How can a single binder hold both a strand and a helix? The site on HxsD, a His-Xaa-Ser system protein from Actinoplanes, posed that problem. A strand edge offers backbone hydrogen bonds, a helix offers mostly side chains, and here both lay among a mixture of charged and nonpolar groups.

The target sequence was: MSDASTIHPDAVLTFDAAAHPVDVVQRAAYRFSDLLTVELKRDGDLVRCDVFARDPERLGTALHELRAEIVDQVLRARIREETQNVRNLVLAVAFSRTGLAEPPA

The starting binder was this nanobody: QVQLVESGGGLVQAGGSLRLSCAASGRTSSLNNVGWFRQAQGKEREFVATITLEYGDEYYTNSVKGRFTISRDDATNTVYLQMNSLKPEDTAIYYCAAKVDPDKPEPHIEEYYDYWGQGTQVTVSS

In silico complex, binder last:
């Protein structure tokens, strides 16, 4: 099956799905949409990222920066989640002291 | 100090397949990526494919994407190049190459690679 309409990726990145939610990876990739087209696919415990470069000569640099952005986005998501968990714990303690033992989320 | 040893080259008919192996030994923990270049008779050596060792990111030159797949086995420090749908134009000496410096990200720049194997011949007959 060989034809000119078949598009093959210039690079393939693989992420652990548990540590890298697809929406987080997609959000990071969007910031590079002027340099890269990215297609994400869940493959079991992995997220496969097929990368199509607008300028193949700059692909390595672009992907280096993309991986840095993904690290940043994962960190931001974890901080948001940890802040929410602390808030929920505080509310659960307050509710249990008043007889309302059901935390908000 | 790192040594790279290629194997798996040979003669194959067009449309056939071969798998190249590059076994790395020595201070392999210092390597950032391992990949393949090739040189056809009378031509400059050109980038084929590479894989990073931290994340397993794969890079391909245009003429091989969709046909070649690079992979690694961390337990044996071996990188493989699965070459499918081979064409006579793929005939070349294939060199394994390894790069240490993660701050030199472009995969096609030959001068970024610190270690080289001696090469293995691949010949695709029509």
């Amino acid at each position: 099956m060989s034809d000119a309409s078949t598009i093959h990726p210039d690079a393939v990145l693989t992420f652990d799905a548990a540590a890298h939610p697809v929406d987080v990876v997609q959000r990071a990739a969007y910031r590079f949409s002027d340099l890269l087209t990215v297609e994400l696919k869940r493959d079991g415990d992995l997220v496969r990222c097929d990368v199509f470069a607008r300028d193949p000569e700059r692909l390595g640099t672009a992907l280096h920066e993309l991986r840095a952005e993904i690290v940043d986005q994962v960190l931001r998501a974890r901080i948001r989640e940890e802040t929410q968990n602390v808030r929920n714990l505080v509310l659960a303690v307050a509710f249990s002291r008043t007889g309302l033992a059901e935390p908000p989320a | 100090q790192v040594q790279l040893v290629e194997s798996g080259g040979g003669l194959v008919q067009a449309g056939g397949s071969l798998r190249l192996s590059c076994a790395a030994s020595g201070r392999t923990s210092s390597l950032n990526n391992v990949g393949w270049f090739r040189q056809a008779q009378g031509k400059e050596r050109e980038f084929v494919a590479t894989i990073t060792l931290e994340y397993g990111d794969e890079y391909y030159t245009n003429s091989v994407k969709g046909r070649f797949t690079i992979s690694r086995d961390d337990a044996t420090n071996t990188v493989y190049l699965q070459m499918n749908s081979l064409k006579p134009e793929d005939t070349a000496i294939y060199y394994c190459a390894a790069k240490v410096d993660p701050d030199k990200p472009e995969p096609h720049i030959e001068e970024y690679y610190d270690y080289w194997g001696q090469g293995t011949q691949v010949t695709v007959s029509s």

All the structures and binding outcomes here came from computational prediction, and none was measured. Residues were numbered sequentially along each chain, without an antibody numbering scheme. Each mutant was made from, and compared with, the working design, meaning the best one so far.

The first mutation was D57N, in the binder's CDR2, where the aspartate lay against target L13 and formed a salt bridge with target R67. The mutant scored far below the working design, and the model could not place it reliably. Asparagine has nearly the same shape but no charge, so the lost attraction to arginine was the likely cause.

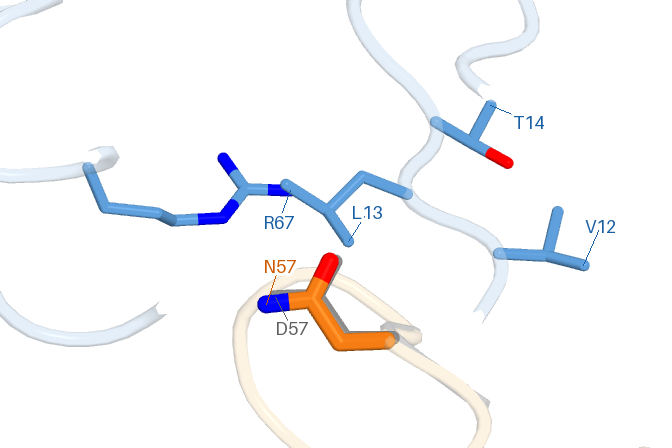
Binder D57N overlaid on the earlier pose, with the old side chain gray, the new one orange, and target V12, L13, T14 and R67 blue. Here and below, any dashes link polar atoms that lie close in one sampled model; only those that persist from model to model count as bonds in the text.

Nearby, binder Y55 rested against that same target R67, and Y55P exchanged it for proline. This was predicted to be very harmful. No dependable complex emerged, and either the missing aromatic ring or proline's constraint on the backbone could have been responsible.

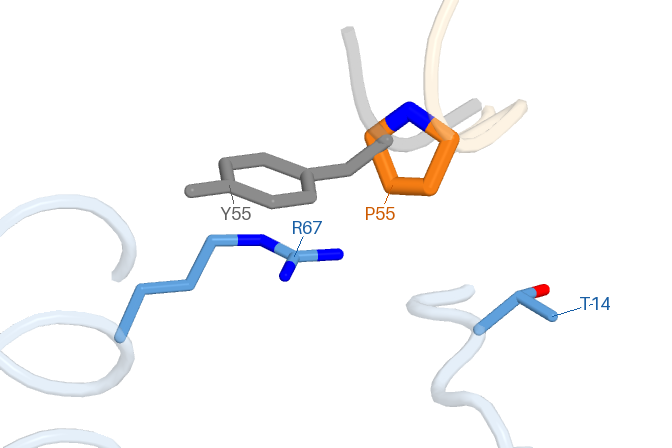
Binder Y55P beside target T14 and R67.

E106R changed CDR3. The binder's glutamate touched target R58, G60 and T61, hydrogen bonding to the backbone of G60 and T61 and to the T61 side chain. By the model, the mutant was much less likely to bind. Its position was uncertain, but the start of a helix, with its exposed backbone NH groups, generally welcomes a negative charge and probably suited arginine poorly.

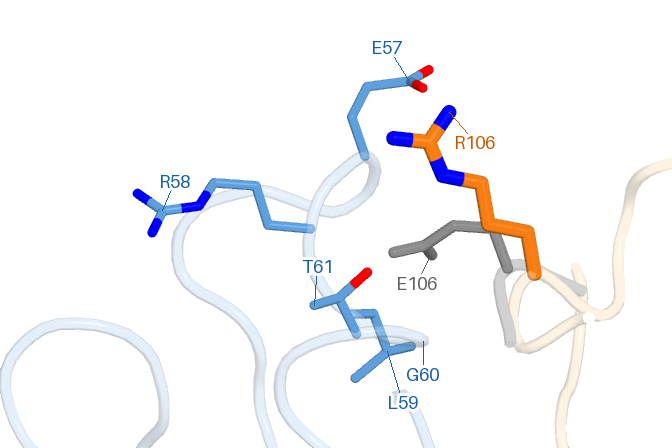
Binder E106R with the target stretch from E57 to T61.

Y55R put arginine in place of the binder tyrosine that leaned on target R67. The mutation was computed to be strongly unfavorable, and it gave no trustworthy arrangement. Two positive side chains may have repelled each other where an aromatic ring had been a good neighbor.

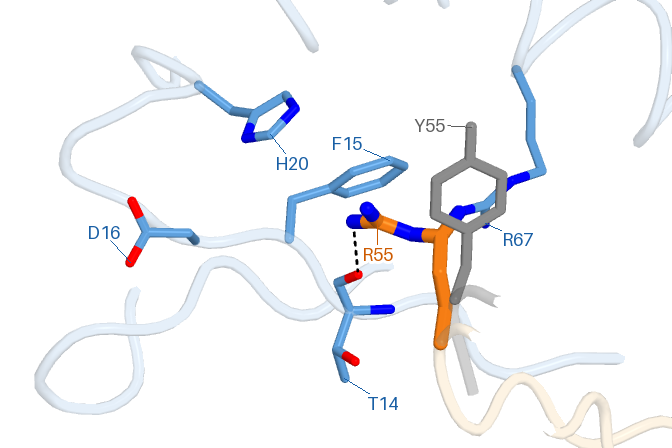
Binder Y55R among target T14, F15, D16, H20 and R67.

With E106T, threonine replaced the binder glutamate that bonded to target G60 and T61. This mutant scored far below the working design. Its contacts could not be assigned, though a short, neutral, branched side chain presumably lacked the reach and charge to engage the helix.

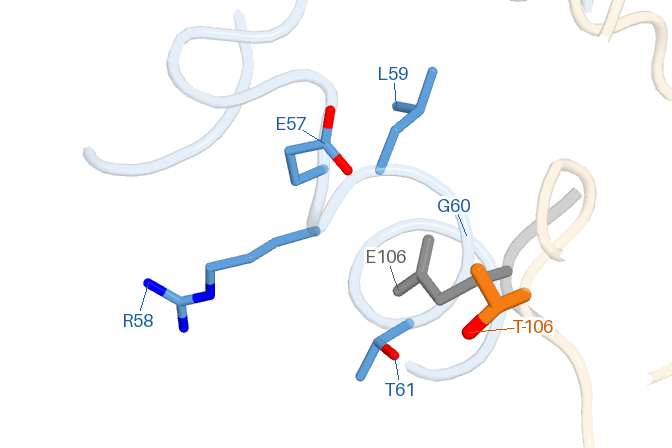
Binder E106T overlaid on the earlier pose, near target E57 through T61.

D57Y introduced a ring where the binder's aspartate met target L13 and R67. The model made this mutant much less likely to bind and found no convincing placement for it. Tyrosine can pack against both leucine and arginine, but that apparently did not make up for a compact salt bridge.

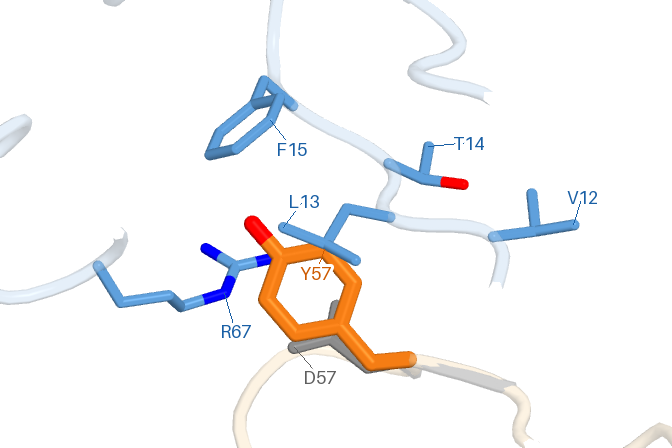
Binder D57Y overlaid on the earlier pose, with target V12 through F15 and R67.

Y55G removed the binder side chain that lay along target R67 altogether. It was predicted to be severely harmful, and the binding geometry was left unresolved. Glycine may have loosened the loop, but the simplest reading of proline, arginine and glycine together was that the tyrosine itself mattered.

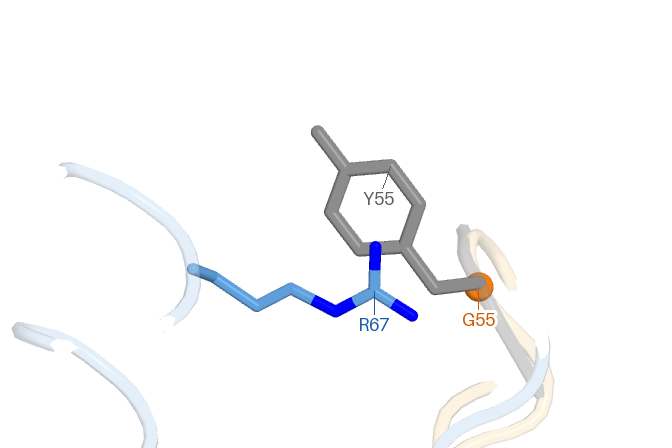
Binder Y55G next to target R67.

E106S offered a small hydroxyl in place of the binder carboxylate at target G60 and T61. The exchange was computed to be highly unfavorable, with no reliable structure to inspect. Since serine is unbranched, threonine's branching was probably not the whole explanation for the earlier result.

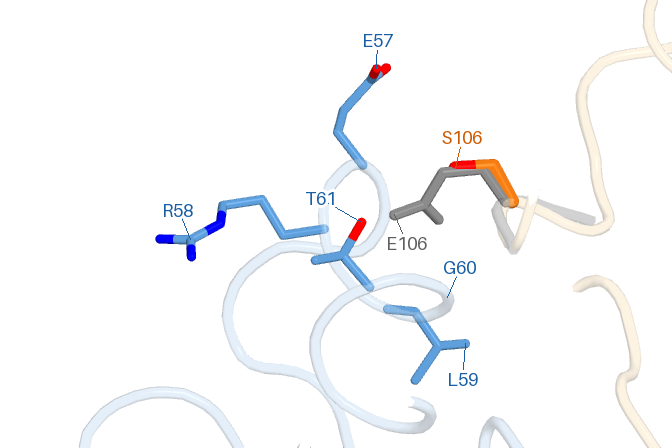
Binder E106S facing target E57 through T61.

E106D kept the binder's negative charge near target R58, G60 and T61 while shortening the side chain by one carbon. It scored below the working design, though less drastically than the previous mutations here. The complex was again uncertain. Charge seemed to help, but glutamate's length was probably needed to deliver it.

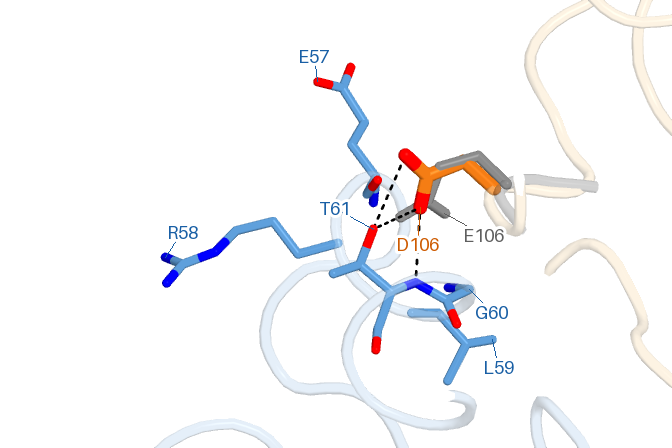
Binder E106D alongside target E57 through T61.

Next door, binder P105 sat against target G60, T61 and H64, and P105R turned it into arginine. This mutant was more likely to bind, by the model, and became the working design. Arginine retained those contacts and added a hydrogen bond to target H64, while binder E106 gained one to the backbone of target L59. The long polar side chain supplied a donor that proline lacked, and releasing the proline ring may also have let the neighboring glutamate settle better.

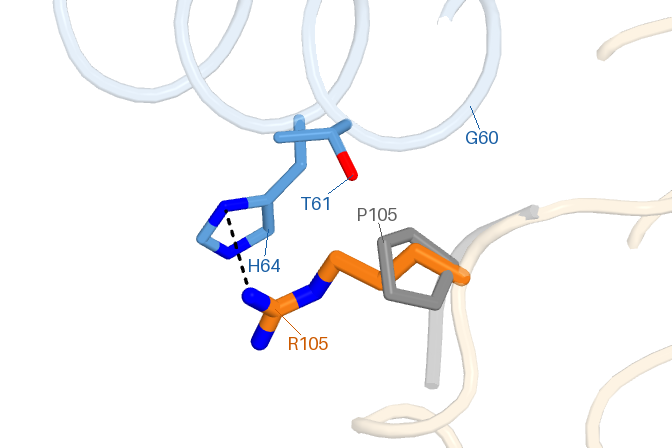
Binder P105R against target G60, T61 and H64.

With P105R carried forward, D57E lengthened the binder acid that touched target L13 and paired with target R67. The mutation was predicted to be very harmful, and no credible binding mode was found. Because the charge was preserved, the result suggested that this position also depended on aspartate's size.

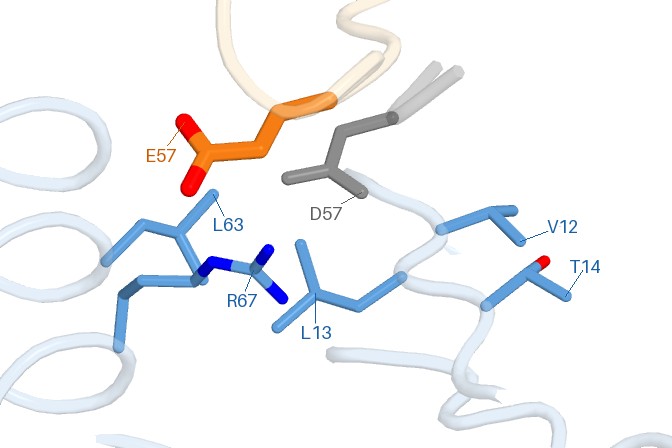
Binder D57E with target V12, L13, T14, L63 and R67.

G56P altered a CDR2 glycine that only grazed target V12. The mutant scored far below the working design and could not be positioned with confidence. So faint a contact did not explain the loss. Proline may have distorted the loop between binder Y55 and D57.

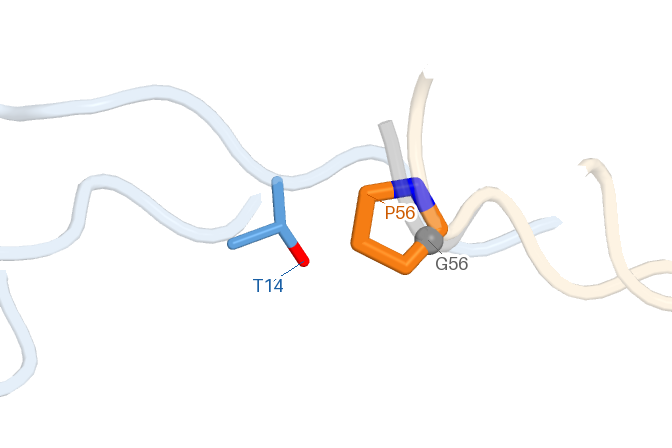
Binder G56P near target T14.

Binder E58 packed against target V12 and shared a backbone hydrogen bond with it. Changing it to isoleucine, E58I, was computed to be unfavorable. The backbone bond survived, but the packing disappeared. Although isoleucine generally suits strands, its branched shape may have fitted this spot less well.

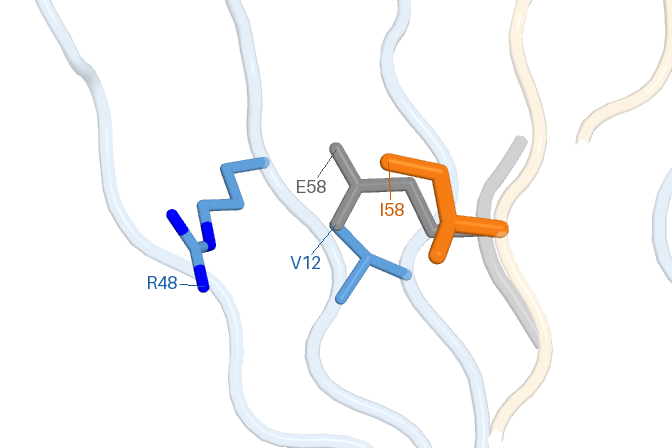
Binder E58I with target V12 and R48.

E58F placed phenylalanine at the same binder position opposite target V12. By the model, binding became much less likely. This time there was no secure picture of the contacts, and the bulky, rigid ring may have disturbed the pairing of the backbones.

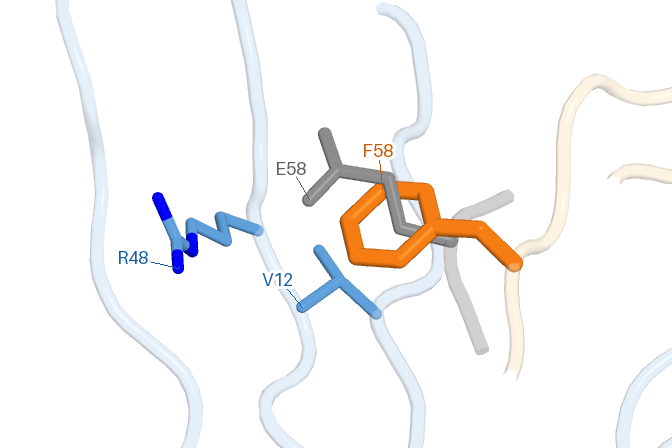
Binder E58F beside target V12 and R48.

E106D then returned, now next to binder R105. In this setting the glutamate touched target R58 and G60, and bonded to the backbone from L59 to T61 as well as the T61 side chain. The mutant scored far below the working design, with no well-defined complex. As before, the shorter acid probably could not reach the same partners.

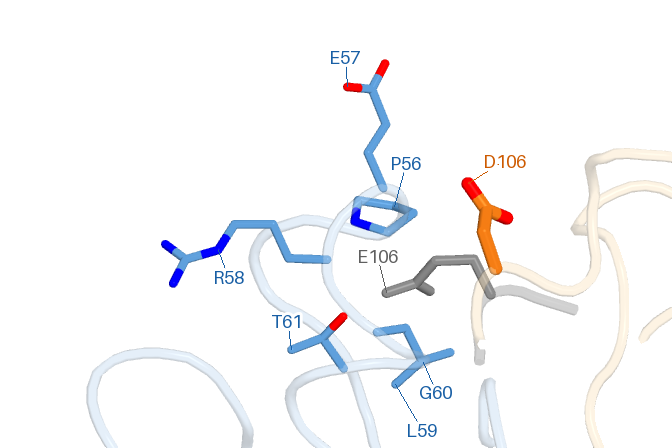
Binder E106D with target P56 through T61.

E106H substituted histidine for that glutamate and its bonds to target L59, G60 and T61. It was computed to be strongly unfavorable, and its placement remained doubtful. Histidine can hydrogen bond, but a mostly neutral ring was presumably a poor substitute for a carboxylate.

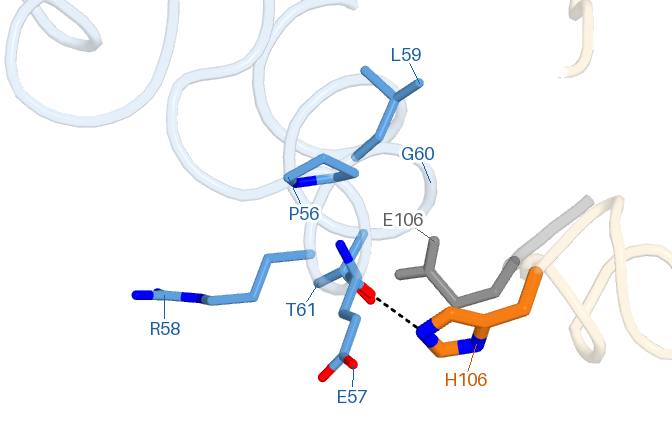
Binder E106H near target P56 through T61.

E58R reversed the charge of the binder residue paired with target V12. This was predicted to be harmful. Both the backbone bond and the packing remained, so the contacts did not explain it. One possibility was that nearby target R48 favored an acid, which would also fit the results for isoleucine and phenylalanine.

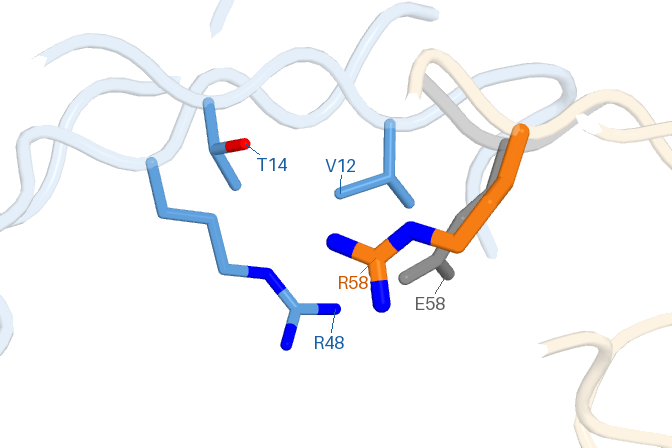
Binder E58R among target V12, T14 and R48.

Y59V shrank a CDR2 tyrosine that lay against target A11, L59 and L63. The mutation was predicted to be helpful and joined the working design. Valine made only glancing contact with those residues and target D10, so extra packing was not the explanation. Perhaps it relieved crowding, or its preference for strands steadied the backbone pairing on either side.

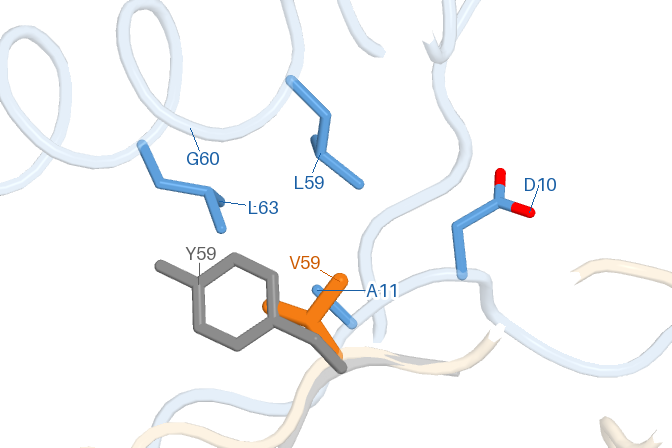
Binder Y59V with target D10, A11, L59, G60 and L63.

The best design overall thus carried P105R and Y59V. It scored far above the starting nanobody, although its interface was predicted with only moderate confidence.

Its sequence was: QVQLVESGGGLVQAGGSLRLSCAASGRTSSLNNVGWFRQAQGKEREFVATITLEYGDEVYTNSVKGRFTISRDDATNTVYLQMNSLKPEDTAIYYCAAKVDPDKREPHIEEYYDYWGQGTQVTVSS

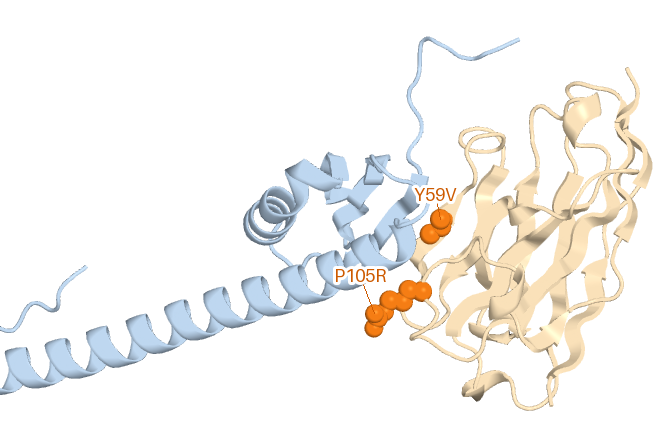
The whole final complex, with the target pale blue, the binder pale orange, and the side chains from P105R and Y59V as orange spheres.

So what did this target want from a binder? At the helix, the predictions favored acids of particular lengths: binder E106 reaching the backbone of target L59 through T61, and binder D57 pairing with target R67. They also favored the aromatic binder Y55 against that arginine, and a long hydrogen bond donor, binder R105, at target H64.

Along the strand, the modelled interface used backbone bonds from binder E58 and Y60 to target V12 and D10, respectively. Glutamate was preferred at binder position 58, and compact valine over tyrosine at 59. Binder K65 met target H8 and D10, and binder H108 met target E57, but like Y60 these were never mutated, so their importance remained untested.

The predictions argued against neutralizing, reversing or resizing the binder's acids, removing the ring at position 55, or putting proline at 55 or 56. They favored keeping those charged and aromatic contacts intact while adjusting the fit beside them, at binder positions 59 and 105.